The target, a DUF3592 domain-containing protein from Chitinophaga jiangningensis: MVKRSFAAKKKKPEKGIKYYLQWAWVPILGWLIYSFIVHRMENLRLVNHGKFAMGNVTDQWRGKSPATVYLFDVNGHFYSGSVKIVAGYAIGDSIVVVYDPGDPDLNRPYRYLQENFDMPLHSDSTLPR

The starting nanobody, numbered sequentially rather than by an antibody scheme: QVQLVESGGGLVQAGGSLRLSCAASGRTSSIIATGWFRQAPGKEREFVAAINLNNGSTYYADSVKGRFTISRDNAKNTVYLQMNSLKPEDTAVYYCAAIITPHSNVYNENDYNYWGQGTQVTVSS

Co-folded model of the target and the binder:
Amino acid sequence: MVKRSFAAKKKKPEKGIKYYLQWAWVPILGWLIYSFIVHRMENLRLVNHGKFAMGNVTDQWRGKSPATVYLFDVNGHFYSGSVKIVAGYAIGDSIVVVYDPGDPDLNRPYRYLQENFDMPLHSDSTLPR
Amino acid sequence: QVQLVESGGGLVQAGGSLRLSCAASGRTSSIIATGWFRQAPGKEREFVAAINLNNGSTYYADSVKGRFTISRDNAKNTVYLQMNSLKPEDTAVYYCAAIITPHSNVYNENDYNYWGQGTQVTVSS
Repeated sequence: MVKRSFAAKKKKPEKGIKYYLQWAWVPILGWLIYSFIVHRMENLRLVNHGKFAMGNVTDQWRGKSPATVYLFDVNGHFYSGSVKIVAGYAIGDSIVVVYDPGDPDLNRPYRYLQENFDMPLHSDSTLPR
Repeated sequence: QVQLVESGGGLVQAGGSLRLSCAASGRTSSIIATGWFRQAPGKEREFVAAINLNNGSTYYADSVKGRFTISRDNAKNTVYLQMNSLKPEDTAVYYCAAIITPHSNVYNENDYNYWGQGTQVTVSS
């Protein structure tokens, strides 16, 4: 009668937290690629289907995260937007805004789209010439 | 932080005209739109007209289009409501109101942050 007593001396190969941290860059890179694609698709949607509104610059700040903030309305409904550029804008300036008529929270300054994409001079009669 | 004072109300015969004024004081640079509302006895308060103070766009209730004109004088921080071809149905207390927050709708009274005390307009037959 033979007894087998090789019970479970189980060697557990443990990978420490340092092993997993060497891969921390993978989700960061994935997020950057995703964000680039989303931002590009939003801009193309505005170029192809956007409508125009006249807005005004309401605020700016400088430093590490520079921004220009603007306000516009669509049929009596006020919306705001921002762009990470201070140069060429001043508080109180009138600004042409391109917005998505299905979701006006998606918007960009016309000048930004014109400089970075082939935005038509006008695609809607909401702006005075 | 913003005070609104209406003036120009009164008694007028049907077919007549009246001009209401809404003078703003305090932090008037924060105002993005000014609107007029009215409330007749026994009725709910209703939208009359509004103006975007930055670009001058105007909005009207269907019942007043072509008869009422909203305008602004930014130098005086004053908004006017010119009421022409007045009817007895226009009899109400008229309120001036101001919006200071983005993501607001000029037609929705709940989006207005500051209100005046109101001025009576009475149109006799």

The site lay mostly on target strands, around Leu71 to Ser80 and the turn at Asn75 and Gly76. From the binder's CDR1, Ile32 and Ala33 rested against target Phe78. In CDR2, Asn52, Asn55 and Tyr59 hydrogen-bonded to target Asp73. In CDR3, His103, Ser104 and Val106 paired backbone to backbone with target Phe78 and Gly76. All structures and outcomes here were computed predictions, not laboratory measurements.

## Mutant 1: positions 54 and 105

Binding-wise, the Asn54→Leu, Asn105→Tyr mutant was predicted to be improved. Leu54 gave up a hydrogen bond to target Asn56 but still lay against it and reached target Leu71. Tyr105 kept the contact with target His77 and added Gly76, while binder His103 lost its hydrogen bond to target Asp105. Broader packing probably outweighed the lost bonds, though neither swap was isolated. This mutant became the template, the best design so far and the basis for further swaps.

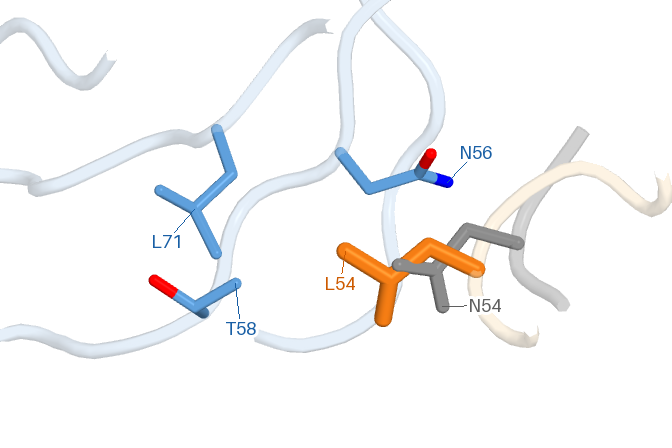
Asn54→Leu, with the old side chain gray, the new one orange, and target Asn56, Thr58 and Leu71 blue. In every panel, a dashed line is a polar contact in that particular model; a bond that most other predictions lack is treated as absent in the text.

## Mutant 2: position 54

In silico, the Leu54→Phe mutant's affinity was on par with the template's. The ring touched the same target residues, Asn56 and Leu71, and binder His103 regained its bond to target Asp105. Either hydrophobic side chain seemed to serve, and Leu54 stayed.

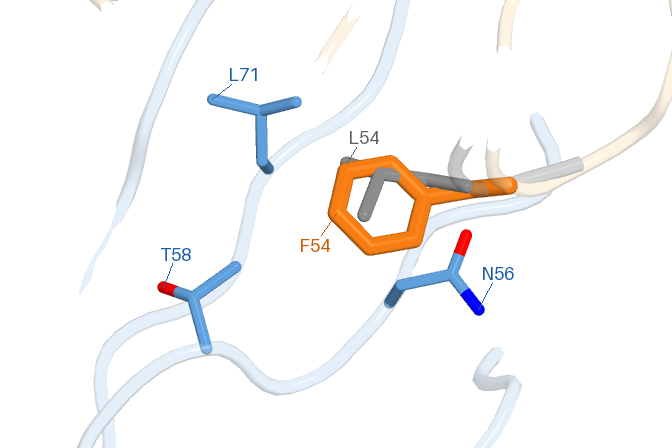
Leu54→Phe beside target Asn56, Thr58 and Leu71.

## Mutant 3: position 102

After Pro102→Glu, the predicted affinity was about the same. Proline's contact with target Leu71 gave way to packing and a hydrogen bond at target Ser80, while binder Val106 came off target Phe78. Gains and losses may have cancelled, and the swap was not kept.

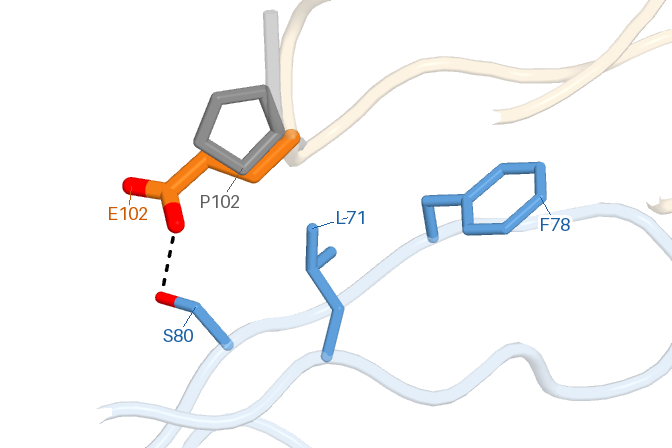
Pro102→Glu beside target Leu71, Phe78 and Ser80.

## Mutant 4: positions 52, 105 and 106

Put simply, Asn52→Leu, Tyr105→Asn and Val106→Ile were predicted to make the binder stick far less tightly. The mutant could not be placed reliably, so its contacts were unknown. Leucine's side chain could not have replaced Asn52's hydrogen bond to target Asp73, a plausible but unisolated cause. The template stood.

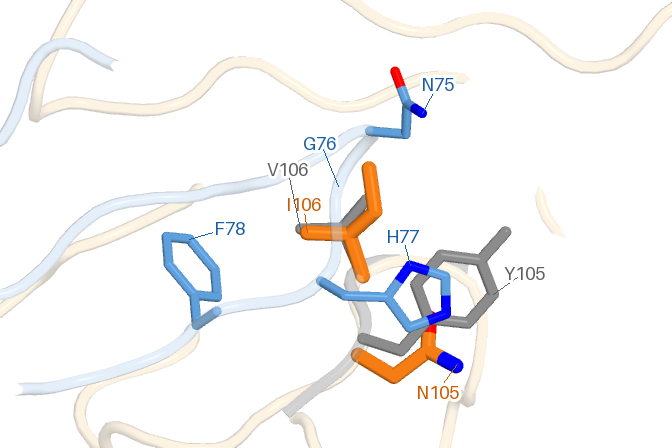
Val106→Ile and Tyr105→Asn beside target Asn75, Gly76, His77 and Phe78.

## Mutant 5: positions 103, 104 and 105

The binder was changed by His103→Ile, Ser104→Trp and Tyr105→Asn, and a large impairment of modelled binding followed. No trustworthy complex emerged, and the swaps were dropped. His103 and Ser104 had paired with the backbone of target Phe78, and His103 had also bonded to target Ser80. A branched residue beside a bulky one may have disrupted that close approach.

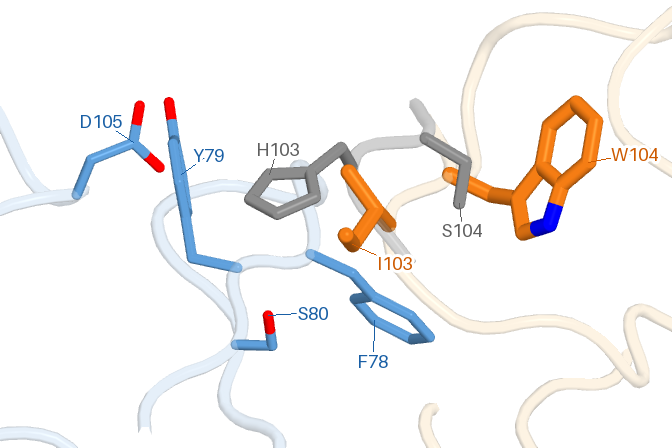
His103→Ile and Ser104→Trp beside target Phe78, Tyr79, Ser80 and Asp105.

## Mutant 6: positions 52, 59 and 106

In predicted binding, the Asn52→Arg, Tyr59→Asp, Val106→Asn mutant was severely impaired. Its position on the target was uncertain, and it was set aside. Asn52 and Tyr59 had both bonded to target Asp73, which a new aspartate might repel. Asn106 also put a polar group where valine had lain against target Gly76 and Phe78.

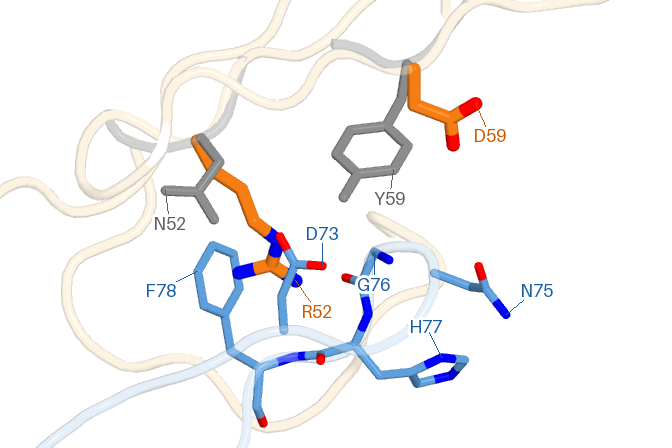
Asn52→Arg and Tyr59→Asp, laid onto the template's pose, near target Asp73, Asn75, Gly76 and Phe78.

## Mutant 7: position 102

The computed affinity of the Pro102→Ala mutant roughly matched the template's. Alanine only grazed target Leu71, Phe78 and Ser80, suggesting that proline's ring and its contact with Leu71 had contributed little. The template kept Pro102.

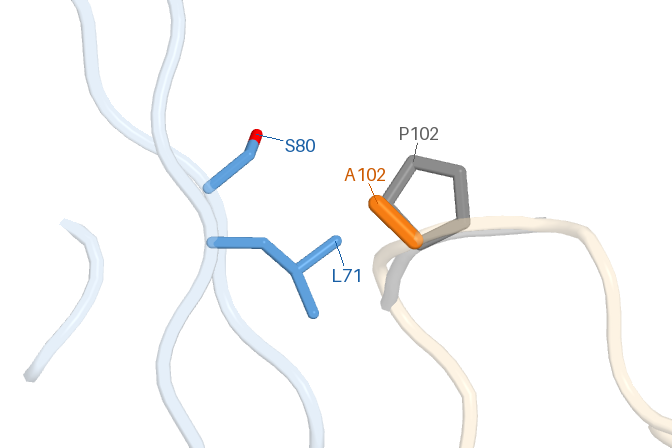
Pro102→Ala beside target Leu71 and Ser80.

## Mutant 8: positions 55, 102 and 105

After Asn55→Gly, Pro102→Glu and Tyr105→Arg, the expected affinity was lower. Binder position 55 made little contact before or after. Glu102 again traded target Leu71 for Ser80, and binder Val106 again left target Phe78. Arg105 kept target His77 but lost Gly76. Since Glu102 alone had been neutral, suspicion fell on the arginine's reduced packing or the glycine's flexibility. The template was unchanged.

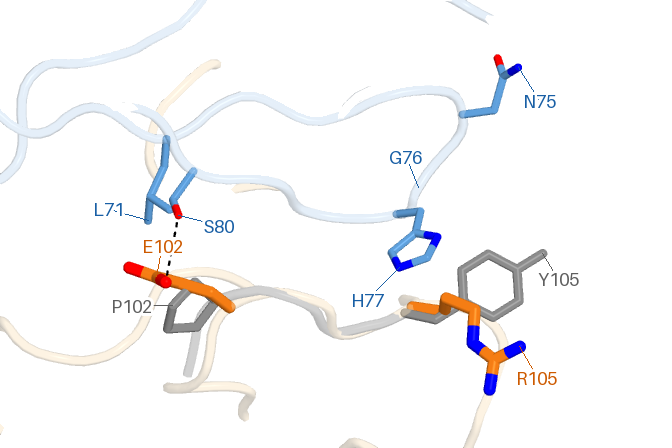
Pro102→Glu and Tyr105→Arg beside target Leu71, Gly76, His77 and Ser80.

## Mutant 9: position 54

Leu54→Trp made the modelled binder hold the target less tightly. Tryptophan still touched target Asn56 but lost Leu71, which both leucine and phenylalanine had reached. The indole was probably too large to settle against both residues, and Leu54 was retained.

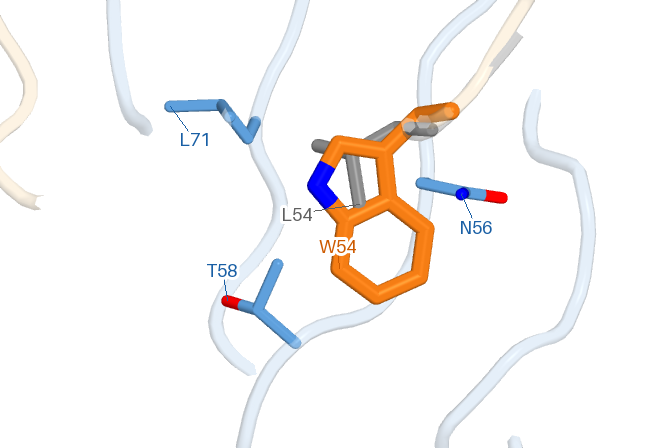
Leu54→Trp beside target Asn56, Thr58 and Leu71.

## Mutant 10: positions 54 and 106

The swaps were Leu54→Arg and Val106→Thr, and the predicted consequence was a steep loss of binding. With no dependable placement, only the old contacts offered clues. Arginine brought charge to a position that had touched target Leu71, and threonine added a hydroxyl where valine had met target Phe78. Either could have spoiled a nonpolar contact, and neither was kept.

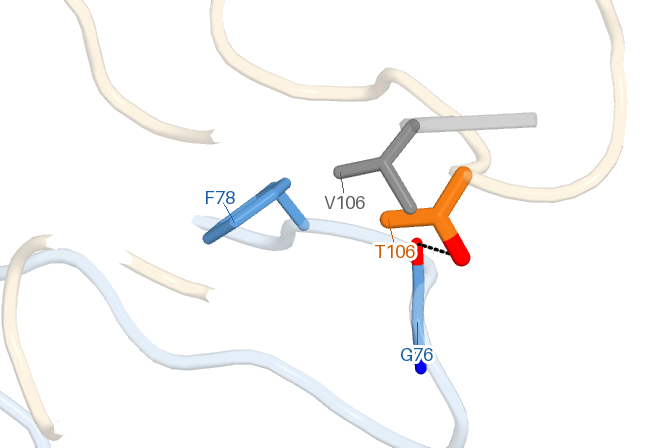
Val106→Thr beside target Gly76 and Phe78.

## Mutant 11: positions 59 and 106

Binding-wise, the Tyr59→Asn, Val106→Gln mutant was computed to be far weaker. It found no convincing position and was discarded. Tyr59 had spanned target Asp73, Asn75 and Gly76, a reach asparagine probably lacked. Glutamine was also longer and more polar than the valine that had fitted against target Gly76 and Phe78.

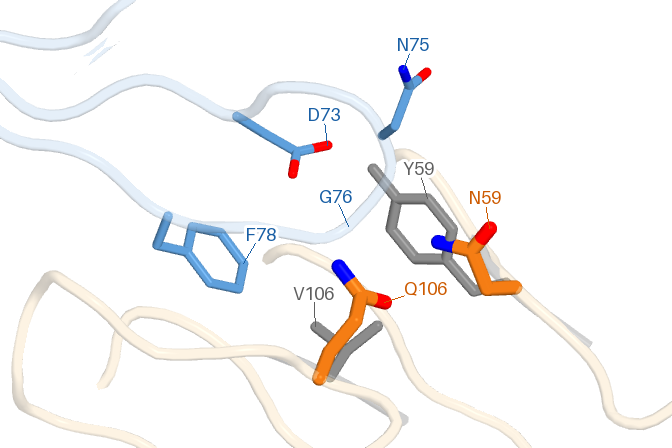
Val106→Gln and Tyr59→Asn beside target Asp73, Asn75, Gly76 and Phe78.

## Mutant 12: positions 33 and 104

In silico, the affinity of the Ala33→Met, Ser104→Met mutant fell far below the template's. Both small residues had sat close to target Phe78, alanine through packing and serine through a backbone hydrogen bond. Methionines may have crowded that space, though the complex was too uncertain to show it. Neither swap went forward.

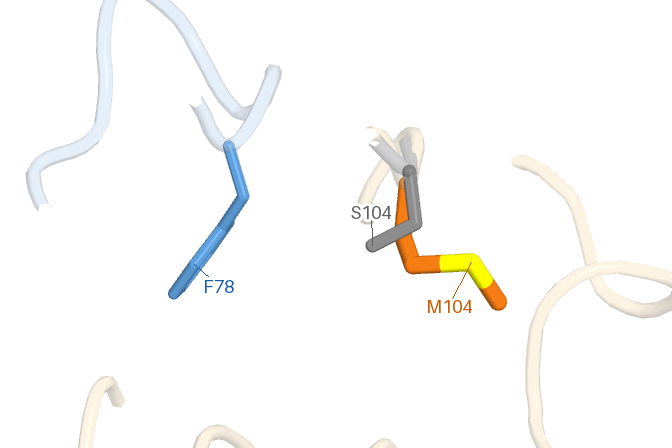
Ser104→Met beside target Phe78.

## Mutant 13: positions 33, 55 and 102

After Ala33→Gly, Asn55→Thr and Pro102→Glu, the predicted affinity was higher. Gly33 largely withdrew from target Phe78, while binder Ile99 came into contact with it. Thr55 settled against target Gly55, where asparagine had only brushed the surface, and Glu102 exchanged target Leu71 for a bond to Ser80.

Elsewhere, binder His103 regained its bond to target Asp105, and binder Tyr59 added packing against target Asp73 but lost its bond to the Gly76 backbone. Glu102's earlier neutrality pointed toward the other swaps or the combination. All three entered the template.

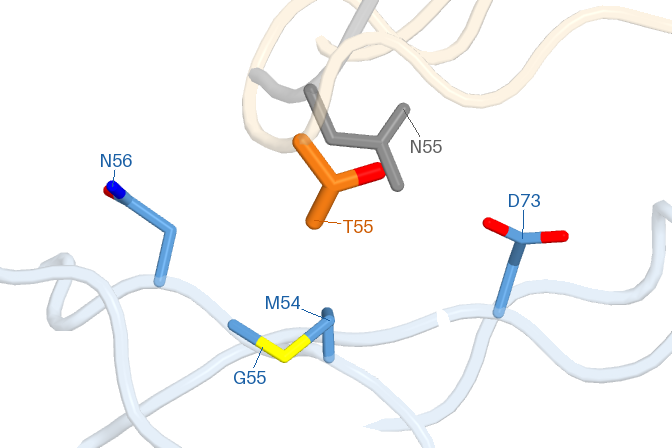
Asn55→Thr beside target Met54, Gly55, Asn56 and Asp73.

## Mutant 14: position 102

Put simply, Glu102→Val was expected to make the binder stick more tightly. Valine gave up the hydrogen bond to target Ser80 and lay against target Leu71, while binder Tyr59 recovered its bond to the target's Gly76 backbone. Proline had also touched Leu71 without outperforming glutamate, so valine's branched shape or the changed template probably mattered. Val102 was carried forward.

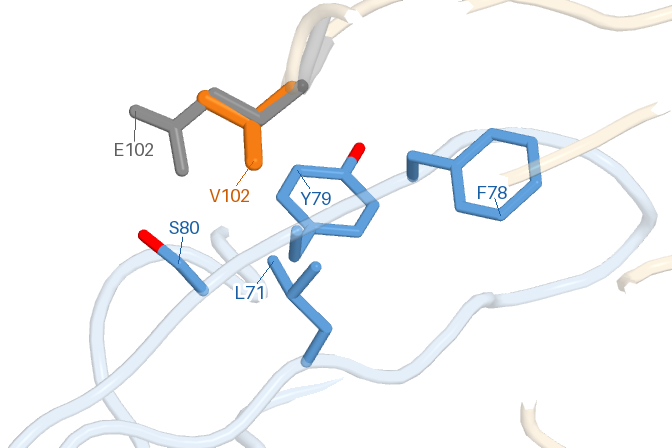
Glu102→Val beside target Leu71, Phe78, Tyr79 and Ser80.

## Mutant 15: positions 99, 103 and 104

The binder received Ile99→Val, His103→Ile and Ser104→Thr, and a large drop in computed binding followed. Its placement was unreliable. Valine shortened a side chain that had reached target Phe78, and isoleucine removed a histidine that had touched target Tyr79 and bonded to target Asp105. Branching at 103 and 104 may also have disturbed the backbone pairing with Phe78. The template stood.

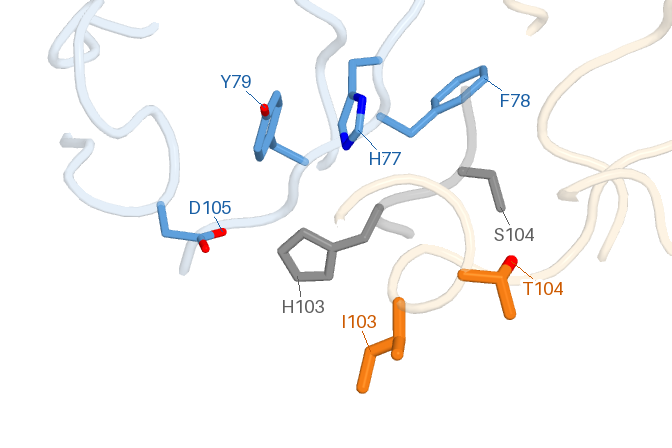
His103→Ile and Ser104→Thr, laid onto the template's pose, near target His77, Phe78, Tyr79 and Asp105.

## The resulting design

Mutant 14 was the best overall, carrying Ala33→Gly, Asn54→Leu, Asn55→Thr, Pro102→Val and Asn105→Tyr. Its predicted binding was far better than the starting nanobody's, although confidence in the interface was only moderate.

Its sequence: QVQLVESGGGLVQAGGSLRLSCAASGRTSSIIGTGWFRQAPGKEREFVAAINLLTGSTYYADSVKGRFTISRDNAKNTVYLQMNSLKPEDTAVYYCAAIITVHSYVYNENDYNYWGQGTQVTVSS

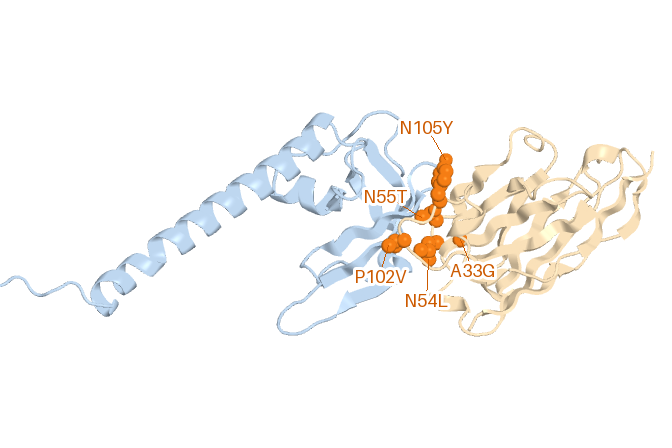
The whole final complex, with the target pale blue, the binder pale orange and side chains that differ from the start as orange spheres.

## What the target asked of a binder

The predictions favored a binder that paired its CDR3 backbone with target Gly76 and Phe78, offered hydrogen bonds to target Asp73 from Asn52 and Tyr59, and covered Phe78 with Ile32 and Ile99.

Near target Leu71 they favored medium-sized hydrophobic side chains: leucine or phenylalanine at binder position 54, where tryptophan did worse, and valine over glutamate at 102. Single swaps supported these preferences. Binder Gly33, Thr55 and Tyr105 were favored only as parts of combinations.

Every mutant that altered binder Asn52, Tyr59, His103, Ser104 or Val106 fared far worse, though always with several swaps at once, so individual roles remained inferred. On that evidence, the predictions favored keeping hydrogen-bond donors at 52 and 59, histidine at 103, small residues at 33 and 104, and a compact nonpolar valine at 106. They argued against added bulk beside target Phe78, negative charge facing target Asp73, and polar replacements for binder Val106.